Mutating a nanobody against a DUF3144 domain protein

The target is a DUF3144 domain-containing protein from Gammaproteobacteria. Its site consists of two helical stretches and the short loop between them, with exposed hydrophobic side chains beside a cluster of acidic ones.

Target sequence: MTAPKTDDDLYWDQVDAFLEQANNACDNADPGVVAAALLNAAARFNAFVVAHASLDKKEFADDVEGTTHFISGRFRDQLKAHMEDYRDHYAELIGTREHPEG

Starting nanobody: QVQLVESGGGLVQAGDSLRLSCAASGLTGSLLAMGWFRQAPGREREFVASILISYGLTYGTDSVKGRFAISRDNAKNTMYLQMNSLKPEDTAVYYCAAKVIDKRLRSSLYWGQGTQVTVSS

Computed backbone of the complex, before any changes:
Amino acid sequence: MTAPKTDDDLYWDQVDAFLEQANNACDNADPGVVAAALLNAAARFNAFVVAHASLDKKEFADDVEGTTHFISGRFRDQLKAHMEDYRDHYAELIGTREHPEG
Amino acid sequence: QVQLVESGGGLVQAGDSLRLSCAASGLTGSLLAMGWFRQAPGREREFVASILISYGLTYGTDSVKGRFAISRDNAKNTMYLQMNSLKPEDTAVYYCAAKVIDKRLRSSLYWGQGTQVTVSS
Repeated sequence: MTAPKTDDDLYWDQVDAFLEQANNACDNADPGVVAAALLNAAARFNAFVVAHASLDKKEFADDVEGTTHFISGRFRDQLKAHMEDYRDHYAELIGTREHPEG
Repeated sequence: QVQLVESGGGLVQAGDSLRLSCAASGLTGSLLAMGWFRQAPGREREFVASILISYGLTYGTDSVKGRFAISRDNAKNTMYLQMNSLKPEDTAVYYCAAKVIDKRLRSSLYWGQGTQVTVSS
């Protein structure tokens, strides 16, 4: 019997689904291009959500800078955490193989 | 159906505090935001404060900043407006508003019936 998924579980499931799509996209595109596209798509969708959530056109317009700052800060913290994870587990996560001496 | 029920209004003296509540029920989609508007006699309805649910980000119009604070109880879909240092110019009917988005990404704006706040000098 499986416990019901929590909101946190659903969030990470969705993160994993986006990562799987990005990994699949790398079959036909440079990983740097895929990463840039994801960043742009994330920016567009967050702007969509904020705009649709807005209750007042003037308040939305007046708060573009503050809202952008808030969401950018959240992304920065997430990126830093992931960069630190790669730093701390570099050999395990990167797995670069060098050609041994004959 | 979506219903918004305000409570907590009343008659108070200048400088007093009040706490308004708005309970949302019958949601037909994802709740994106809740907020407060107010309307004084002979004036147009004006934005007061809001909270974007997924972000926890709050907004407030300049005339209430530092005096009013908006908050939400996630478990109960209930939003609050703490109103401190009330002034006679805060006298109005206060309306709760909620924005709900369906799975087809169409948003709908819902209003409560309003609660009267009267601040005497």

Both chains are numbered sequentially, with no antibody numbering scheme. All structures and outcomes here were computed, and no affinity was measured.

At the start, the binder's CDR2 lay against target V49, V50, T67, F70 and I71, near the acidic E59 and D63. CDR1 and CDR3 covered target H52 and A53, while framework residues reached the loop at target L55 and D56. Each design was made from the best one so far, called the reference, and compared with it.

1. Y59D replaced a CDR2 tyrosine that had packed on target E59 and D63 and hydrogen-bonded to target T67. The mutation was computed to be favorable and was carried forward. The aspartate sat close to both target carboxylates, and the binder lost contacts from F47 to target D56 and from S50 to target L55. Like charges normally repel, so these contacts did not explain the gain.

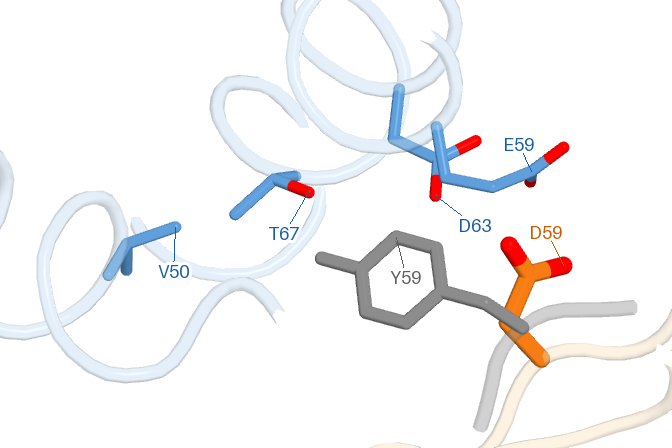
Y59D near target V50, E59, D63 and T67, with the old side chain in gray, the new one in orange and target residues in blue. In every panel, a dashed line is a polar contact in that particular model; the discussion ignores those that don't recur across predictions.

2. In CDR3, K99H changed a lysine that had hydrogen-bonded to the backbone of target H52 and S54 and rested on target A53. Predicted affinity fell sharply, and the complex could not be modelled reliably. Lysine's long, flexible chain can bring a positive charge to the carbonyls at a helix end, which the shorter, mostly neutral histidine probably could not do.

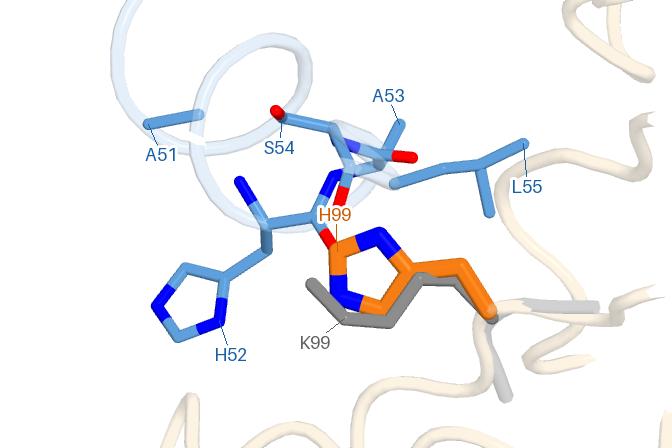
K99H overlaid on the reference pose, with target A51, H52, A53, S54 and L55.

3. L52Y and A98V enlarged two binder residues: the leucine had packed on target V50, and the alanine had only grazed target L55. The pair was predicted to destabilize the complex severely. No dependable binding mode emerged. Crowding was a possible cause, but it could not be pinned on either position.

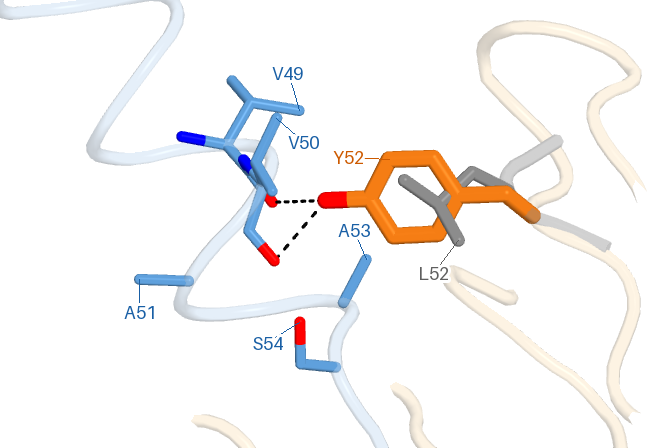
L52Y with target V49, V50, A51, A53 and S54.

4. D59E lengthened the binder's acidic side chain next to target E59 and D63. The predicted effect was about neutral, so the reference stayed. The glutamate packed on target D63 while still placing like charges together, suggesting that the exact length mattered little here.

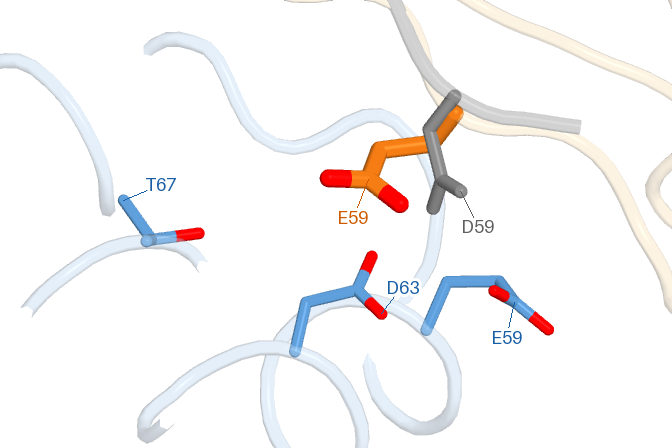
D59E with target E59, D63 and T67.

5. This design combined G35Q, Y55W and L57V. Binder Y55 had packed on target N46, V49, V50, F70 and I71, hydrogen-bonded to N46 and made a backbone hydrogen bond with R74. Binder L57 had lain on target T67 and F70, and G35 had brushed target L55. The combination was computed to be highly unfavorable, leaving the nanobody's placement uncertain. Disturbing two neighboring CDR2 contacts may have contributed, though no mutation was isolated.

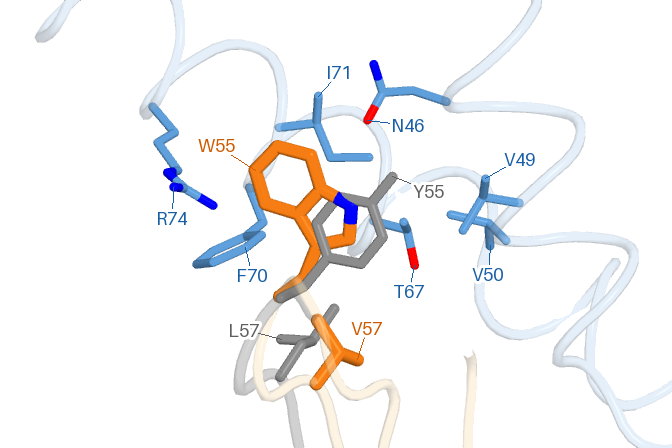
Y55W and L57V with target N46, V49, V50, T67, F70, I71 and R74.

6. G35F put a large ring in place of the binder glycine that had just reached target L55. Predicted affinity fell. Both F35 and binder L109 now packed on that leucine, but binder F47 lost its contact with target E59, and binder D59 no longer sat near it. The ring may have nudged the partners out of their earlier fit, costing more than the added packing returned.

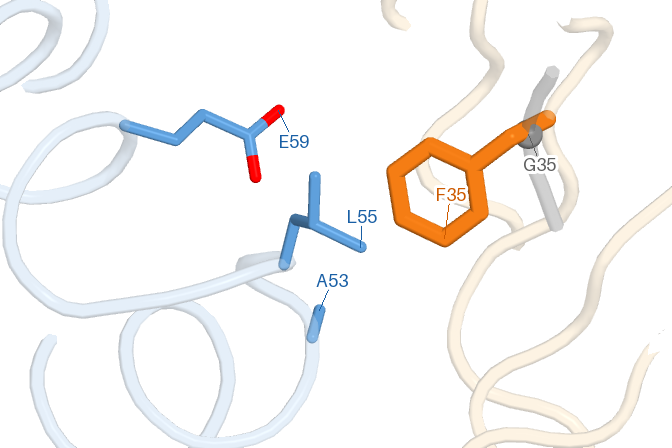
G35F with target A53, L55 and E59.

7. Y55Q and L105H made two binder contacts more polar: the tyrosine in the target patch around V49, V50, F70 and I71, and the CDR3 leucine on target F48. The predicted effect was strongly negative, and no trustworthy complex was obtained. Less hydrophobic cover at either spot could have been responsible.

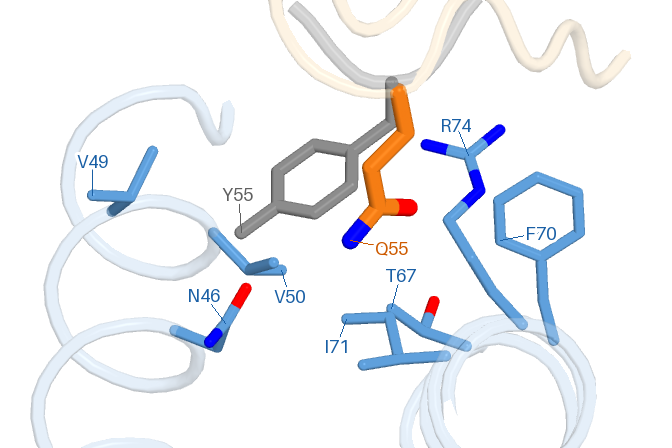
Y55Q overlaid on the reference pose, with target N46, V49, V50, T67, F70, I71 and R74.

8. Y55R, D59Q and A98E altered the same binder tyrosine, the aspartate beside target E59 and D63, and the alanine at the edge of target L55. Together they were predicted to destabilize the complex greatly. With no reliable structure, the cause remained open. An arginine would seem poorly suited to a hydrophobic patch bordered by target R74, as would a glutamate beside a leucine.

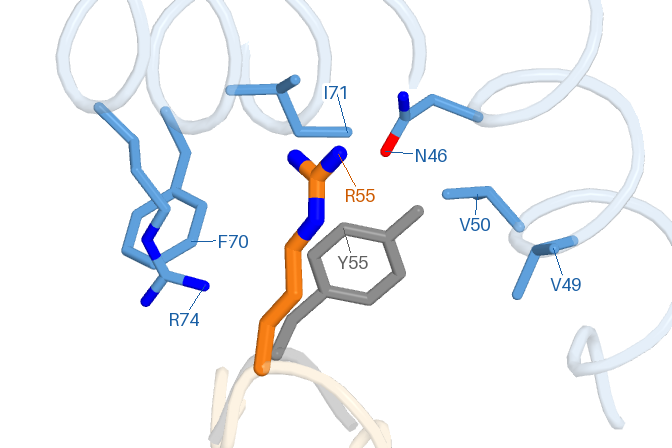
Y55R overlaid on the reference pose, with target N46, V49, V50, F70, I71 and R74.

9. Y55W was then made alone, replacing the binder tyrosine that had both covered the hydrophobic patch and hydrogen-bonded to target N46. Predicted affinity dropped steeply. Tryptophan still packed on target N46, V49, V50, F70 and I71, added packing on R74 and kept the backbone hydrogen bond, but the bond to N46 was gone. The spot apparently needed tyrosine's hydroxyl, its smaller ring, or both, which would also fit the glutamine and arginine designs.

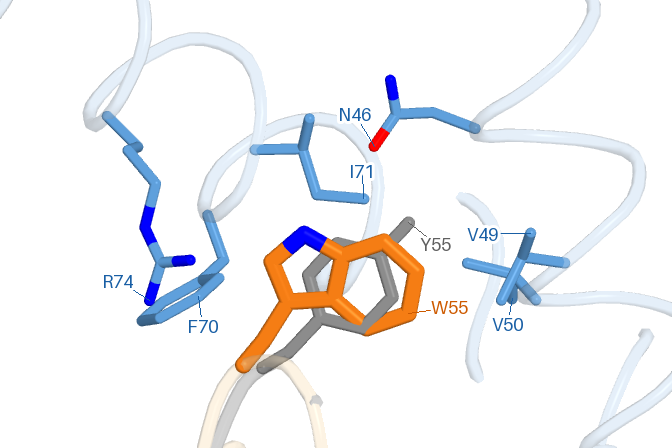
Y55W with target N46, V49, V50, F70, I71 and R74.

10. L32T shortened a CDR1 leucine that had rested on target H52 and A53. This single mutation was computed to be very unfavorable, and the model settled on no convincing arrangement. Threonine is smaller, more polar and branched near the backbone, so it probably could not cover the helix end or support CDR1 as leucine had.

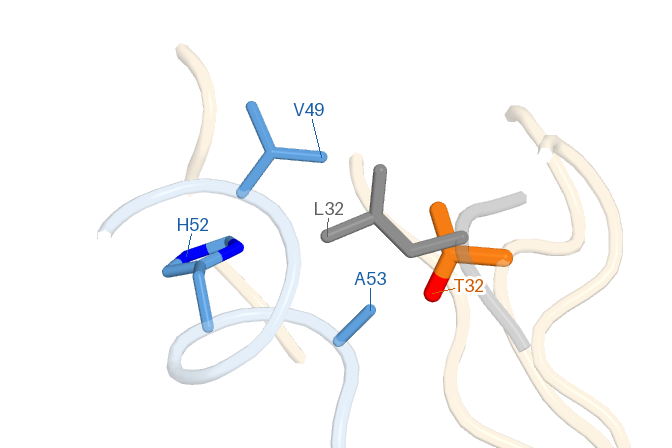
L32T with target V49, H52 and A53.

11. L57Y, D59T and I101A came together. Binder L57 had packed on target T67 and F70, D59 had faced the two target carboxylates, and I101 had packed on target F48 and H52. Predicted affinity was essentially unchanged, and none was kept. Binder Y57 and T59 each hydrogen-bonded to target D63, and A97 gained packing on target L55. However, binder A101 made no lasting contact, and S107 lost its hydrogen bond to target H52. Gains in CDR2 may have been cancelled by losses in CDR3.

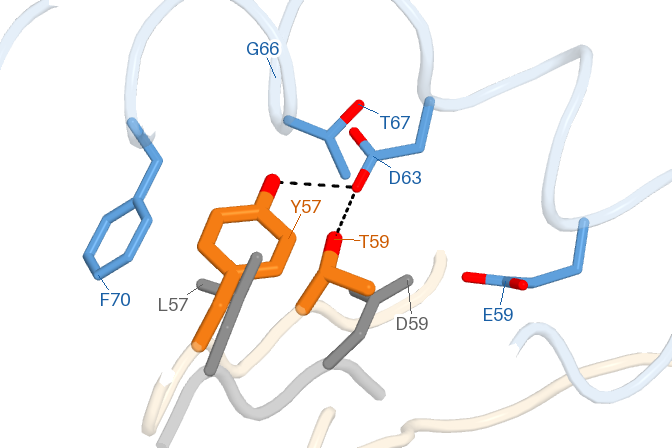
L57Y and D59T with target E59, D63, G66, T67 and F70.

12. A33G removed a binder methyl group from against target A53, while L57Y again replaced the leucine on target T67 and F70. The pair was predicted to stabilize the complex and became the new reference. Binder Y57 stretched along target D63, G66, T67 and F70 and hydrogen-bonded to D63. Binder G33 only skimmed target A53 and L55, and Y55 lost its packing on target F70. A flat ring fits well over a helix glycine, making the tyrosine a plausible contributor, but neither mutation was tested alone.

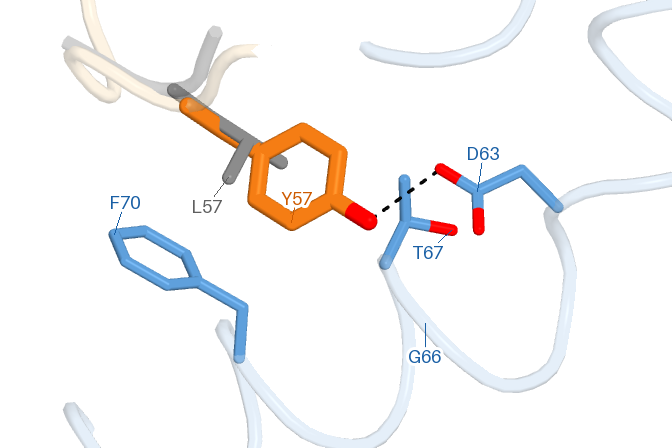
L57Y with target D63, G66, T67 and F70.

13. S54Y, Y57L and S107F changed a binder serine that had grazed target R74, the tyrosine bonded to target D63, and a serine hydrogen-bonded to target H52. The predicted effect was negative and large. Binder Y54 hardly reached target Y11 and R74, L57 covered only target T67 and F70, and F107 packed on target F48 and H52. Binder F47 gained a contact with target D56, but L32, Y55 and I101 lost theirs with target H52, V49 and F48, respectively. The added bulk seemingly could not make up for two lost hydrogen bonds and the disturbed packing.

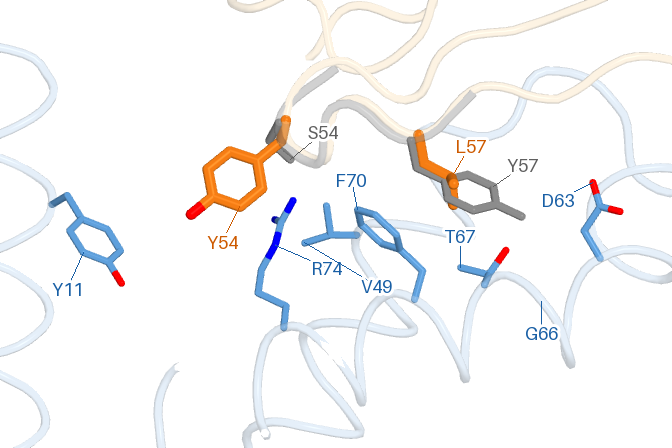
Y57L and S54Y with target Y11, V49, D63, G66, T67, F70 and R74.

14. Y57H, A98Y and L105I replaced the binder tyrosine spanning target D63 to F70, the alanine near target L55 and the leucine on target F48. Predicted affinity fell a long way, and the binding geometry was left undetermined. Histidine's shorter reach, crowding at binder position 98 or the different branching of isoleucine could each have played a part.

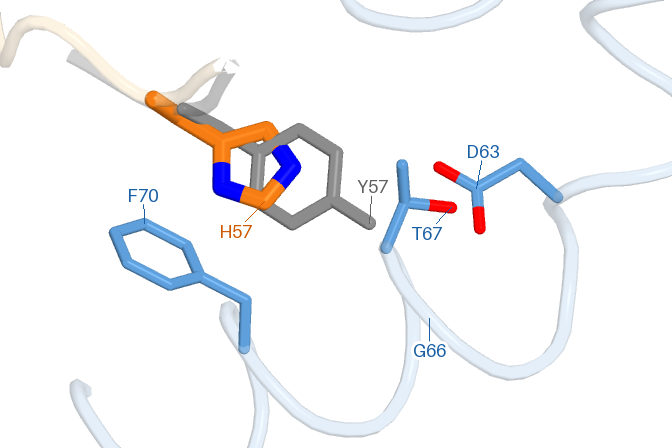
Y57H overlaid on the reference pose, with target D63, G66, T67 and F70.

15. L52F, D59P and A97T altered the binder leucine on target V50 and A53, the aspartate by the acidic cluster and the alanine on target L55. The set was computed to be roughly neutral and was not retained. Binder F52 extended its packing to target S54 and T67, while P59 and T97 made only glancing contact. Binder F47 and S50 gained packing on target L55, and Y55 regained target F70. Position 52 thus appeared to have room for a ring, though the extra contacts brought no net benefit.

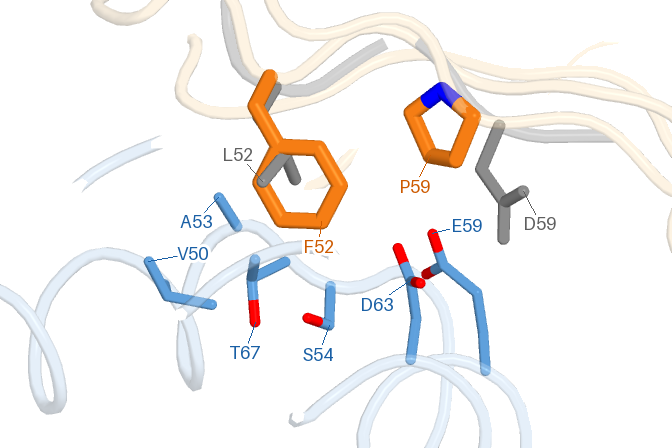
L52F and D59P with target V50, A53, S54, E59, D63 and T67.

16. L52K, S54A and D59Y changed the binder leucine on target V50 and A53, the serine at the fringe of target R74 and the aspartate near target E59 and D63. Predicted affinity rose, and all three were carried forward. Binder K52 packed on target V50, A53, S54 and T67 and formed a salt bridge with target E59. The restored Y59 packed on target D63, and A54 still only grazed target R74. Binder S50 gained a hydrogen bond to target E59, and Y55 again touched target F70. Better charge matching was a likely reason, although the credit could not be divided, and tyrosine at 59 had earlier lost to aspartate in a different background.

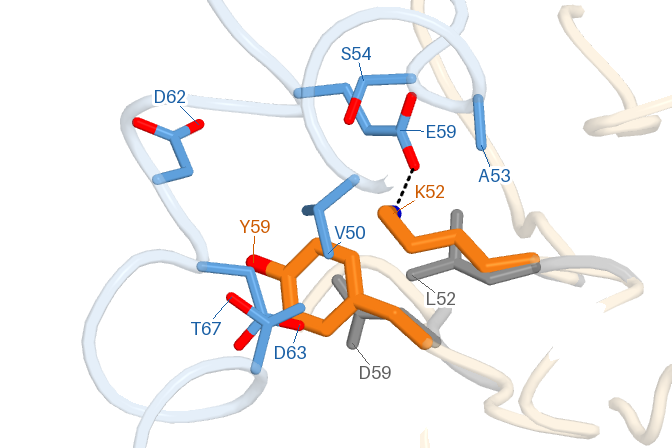
L52K and D59Y with target V50, A53, S54, E59, D62, D63 and T67.

17. S30T and S108T each added a methyl group to a binder serine without persistent target contact. The predicted effect was negligible, and the reference stood. Neither threonine engaged the target, which probably explained the indifference.

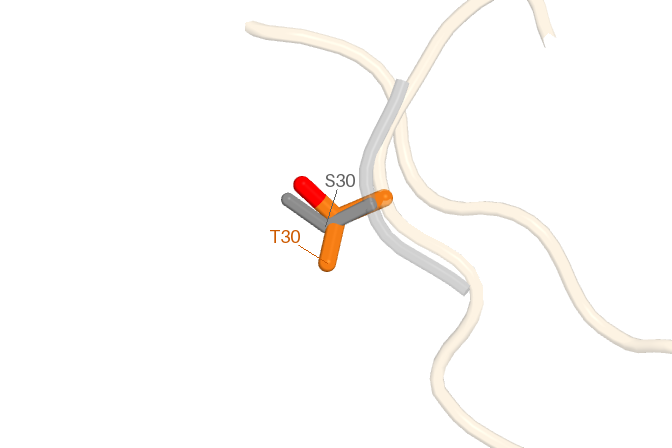
S30T, with no target residue close enough to be drawn.

18. K103P was paired with S108T, both at CDR3 positions that had not steadily touched the target. Predicted affinity held level, and neither was kept. The new residues also stayed clear of the target, and the loop seemed to tolerate the proline.

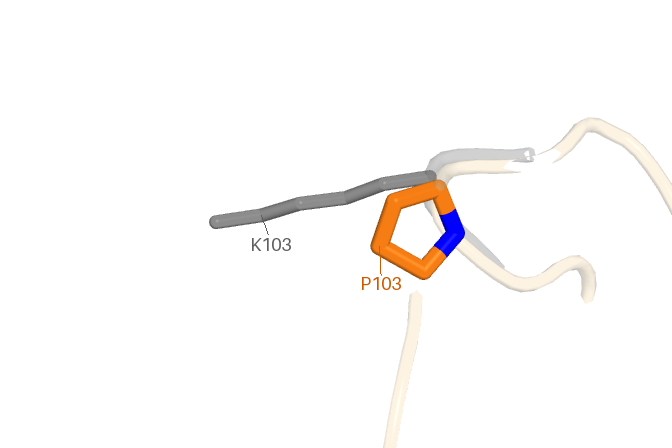
K103P, with no target residue close enough to be drawn.

The best design overall was design 16, with a confidently modelled interface and a predicted affinity far above the start. It carried A33G, L52K, S54A and L57Y, with binder position 59 back at its original tyrosine.

Final nanobody: QVQLVESGGGLVQAGDSLRLSCAASGLTGSLLGMGWFRQAPGREREFVASIKIAYGYTYGTDSVKGRFAISRDNAKNTMYLQMNSLKPEDTAVYYCAAKVIDKRLRSSLYWGQGTQVTVSS

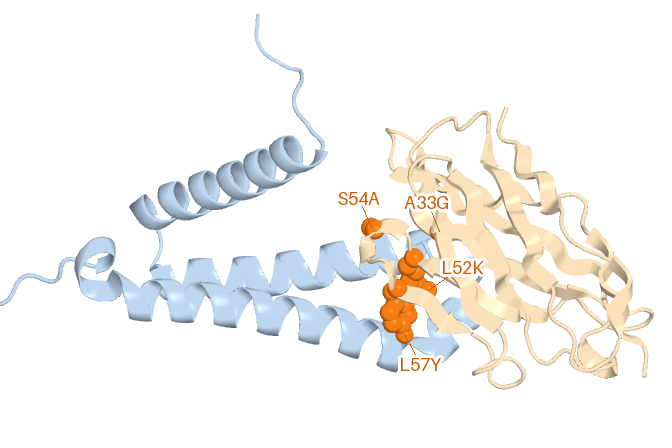
The final complex, with the target in pale blue, the binder in pale orange and side chains differing from the start as orange spheres.

For this target, the predictions favored keeping three binder residues, each costly to replace on its own. Y55 covered the target's hydrophobic patch and hydrogen-bonded to N46, K99 reached the backbone of target H52 and S54, and L32 packed on target H52 and A53. With weaker support from combined mutations, they favored a tyrosine at binder 57 to span target D63 to F70, and a lysine at binder 52 to pack on target V50 and pair with E59. The best design also kept the hydrophobic I101 and L105 on target F48, and S107 hydrogen-bonded to target H52.

Binder position 59 was permissive and depended on context, while conservative changes at 30 and 108 and a proline at 103 made little difference. The predictions argued against replacing binder Y55 even with another aromatic, shortening L32 or K99, and adding bulk at G35. Every design that enlarged binder A98 also fared badly, though always alongside other mutations.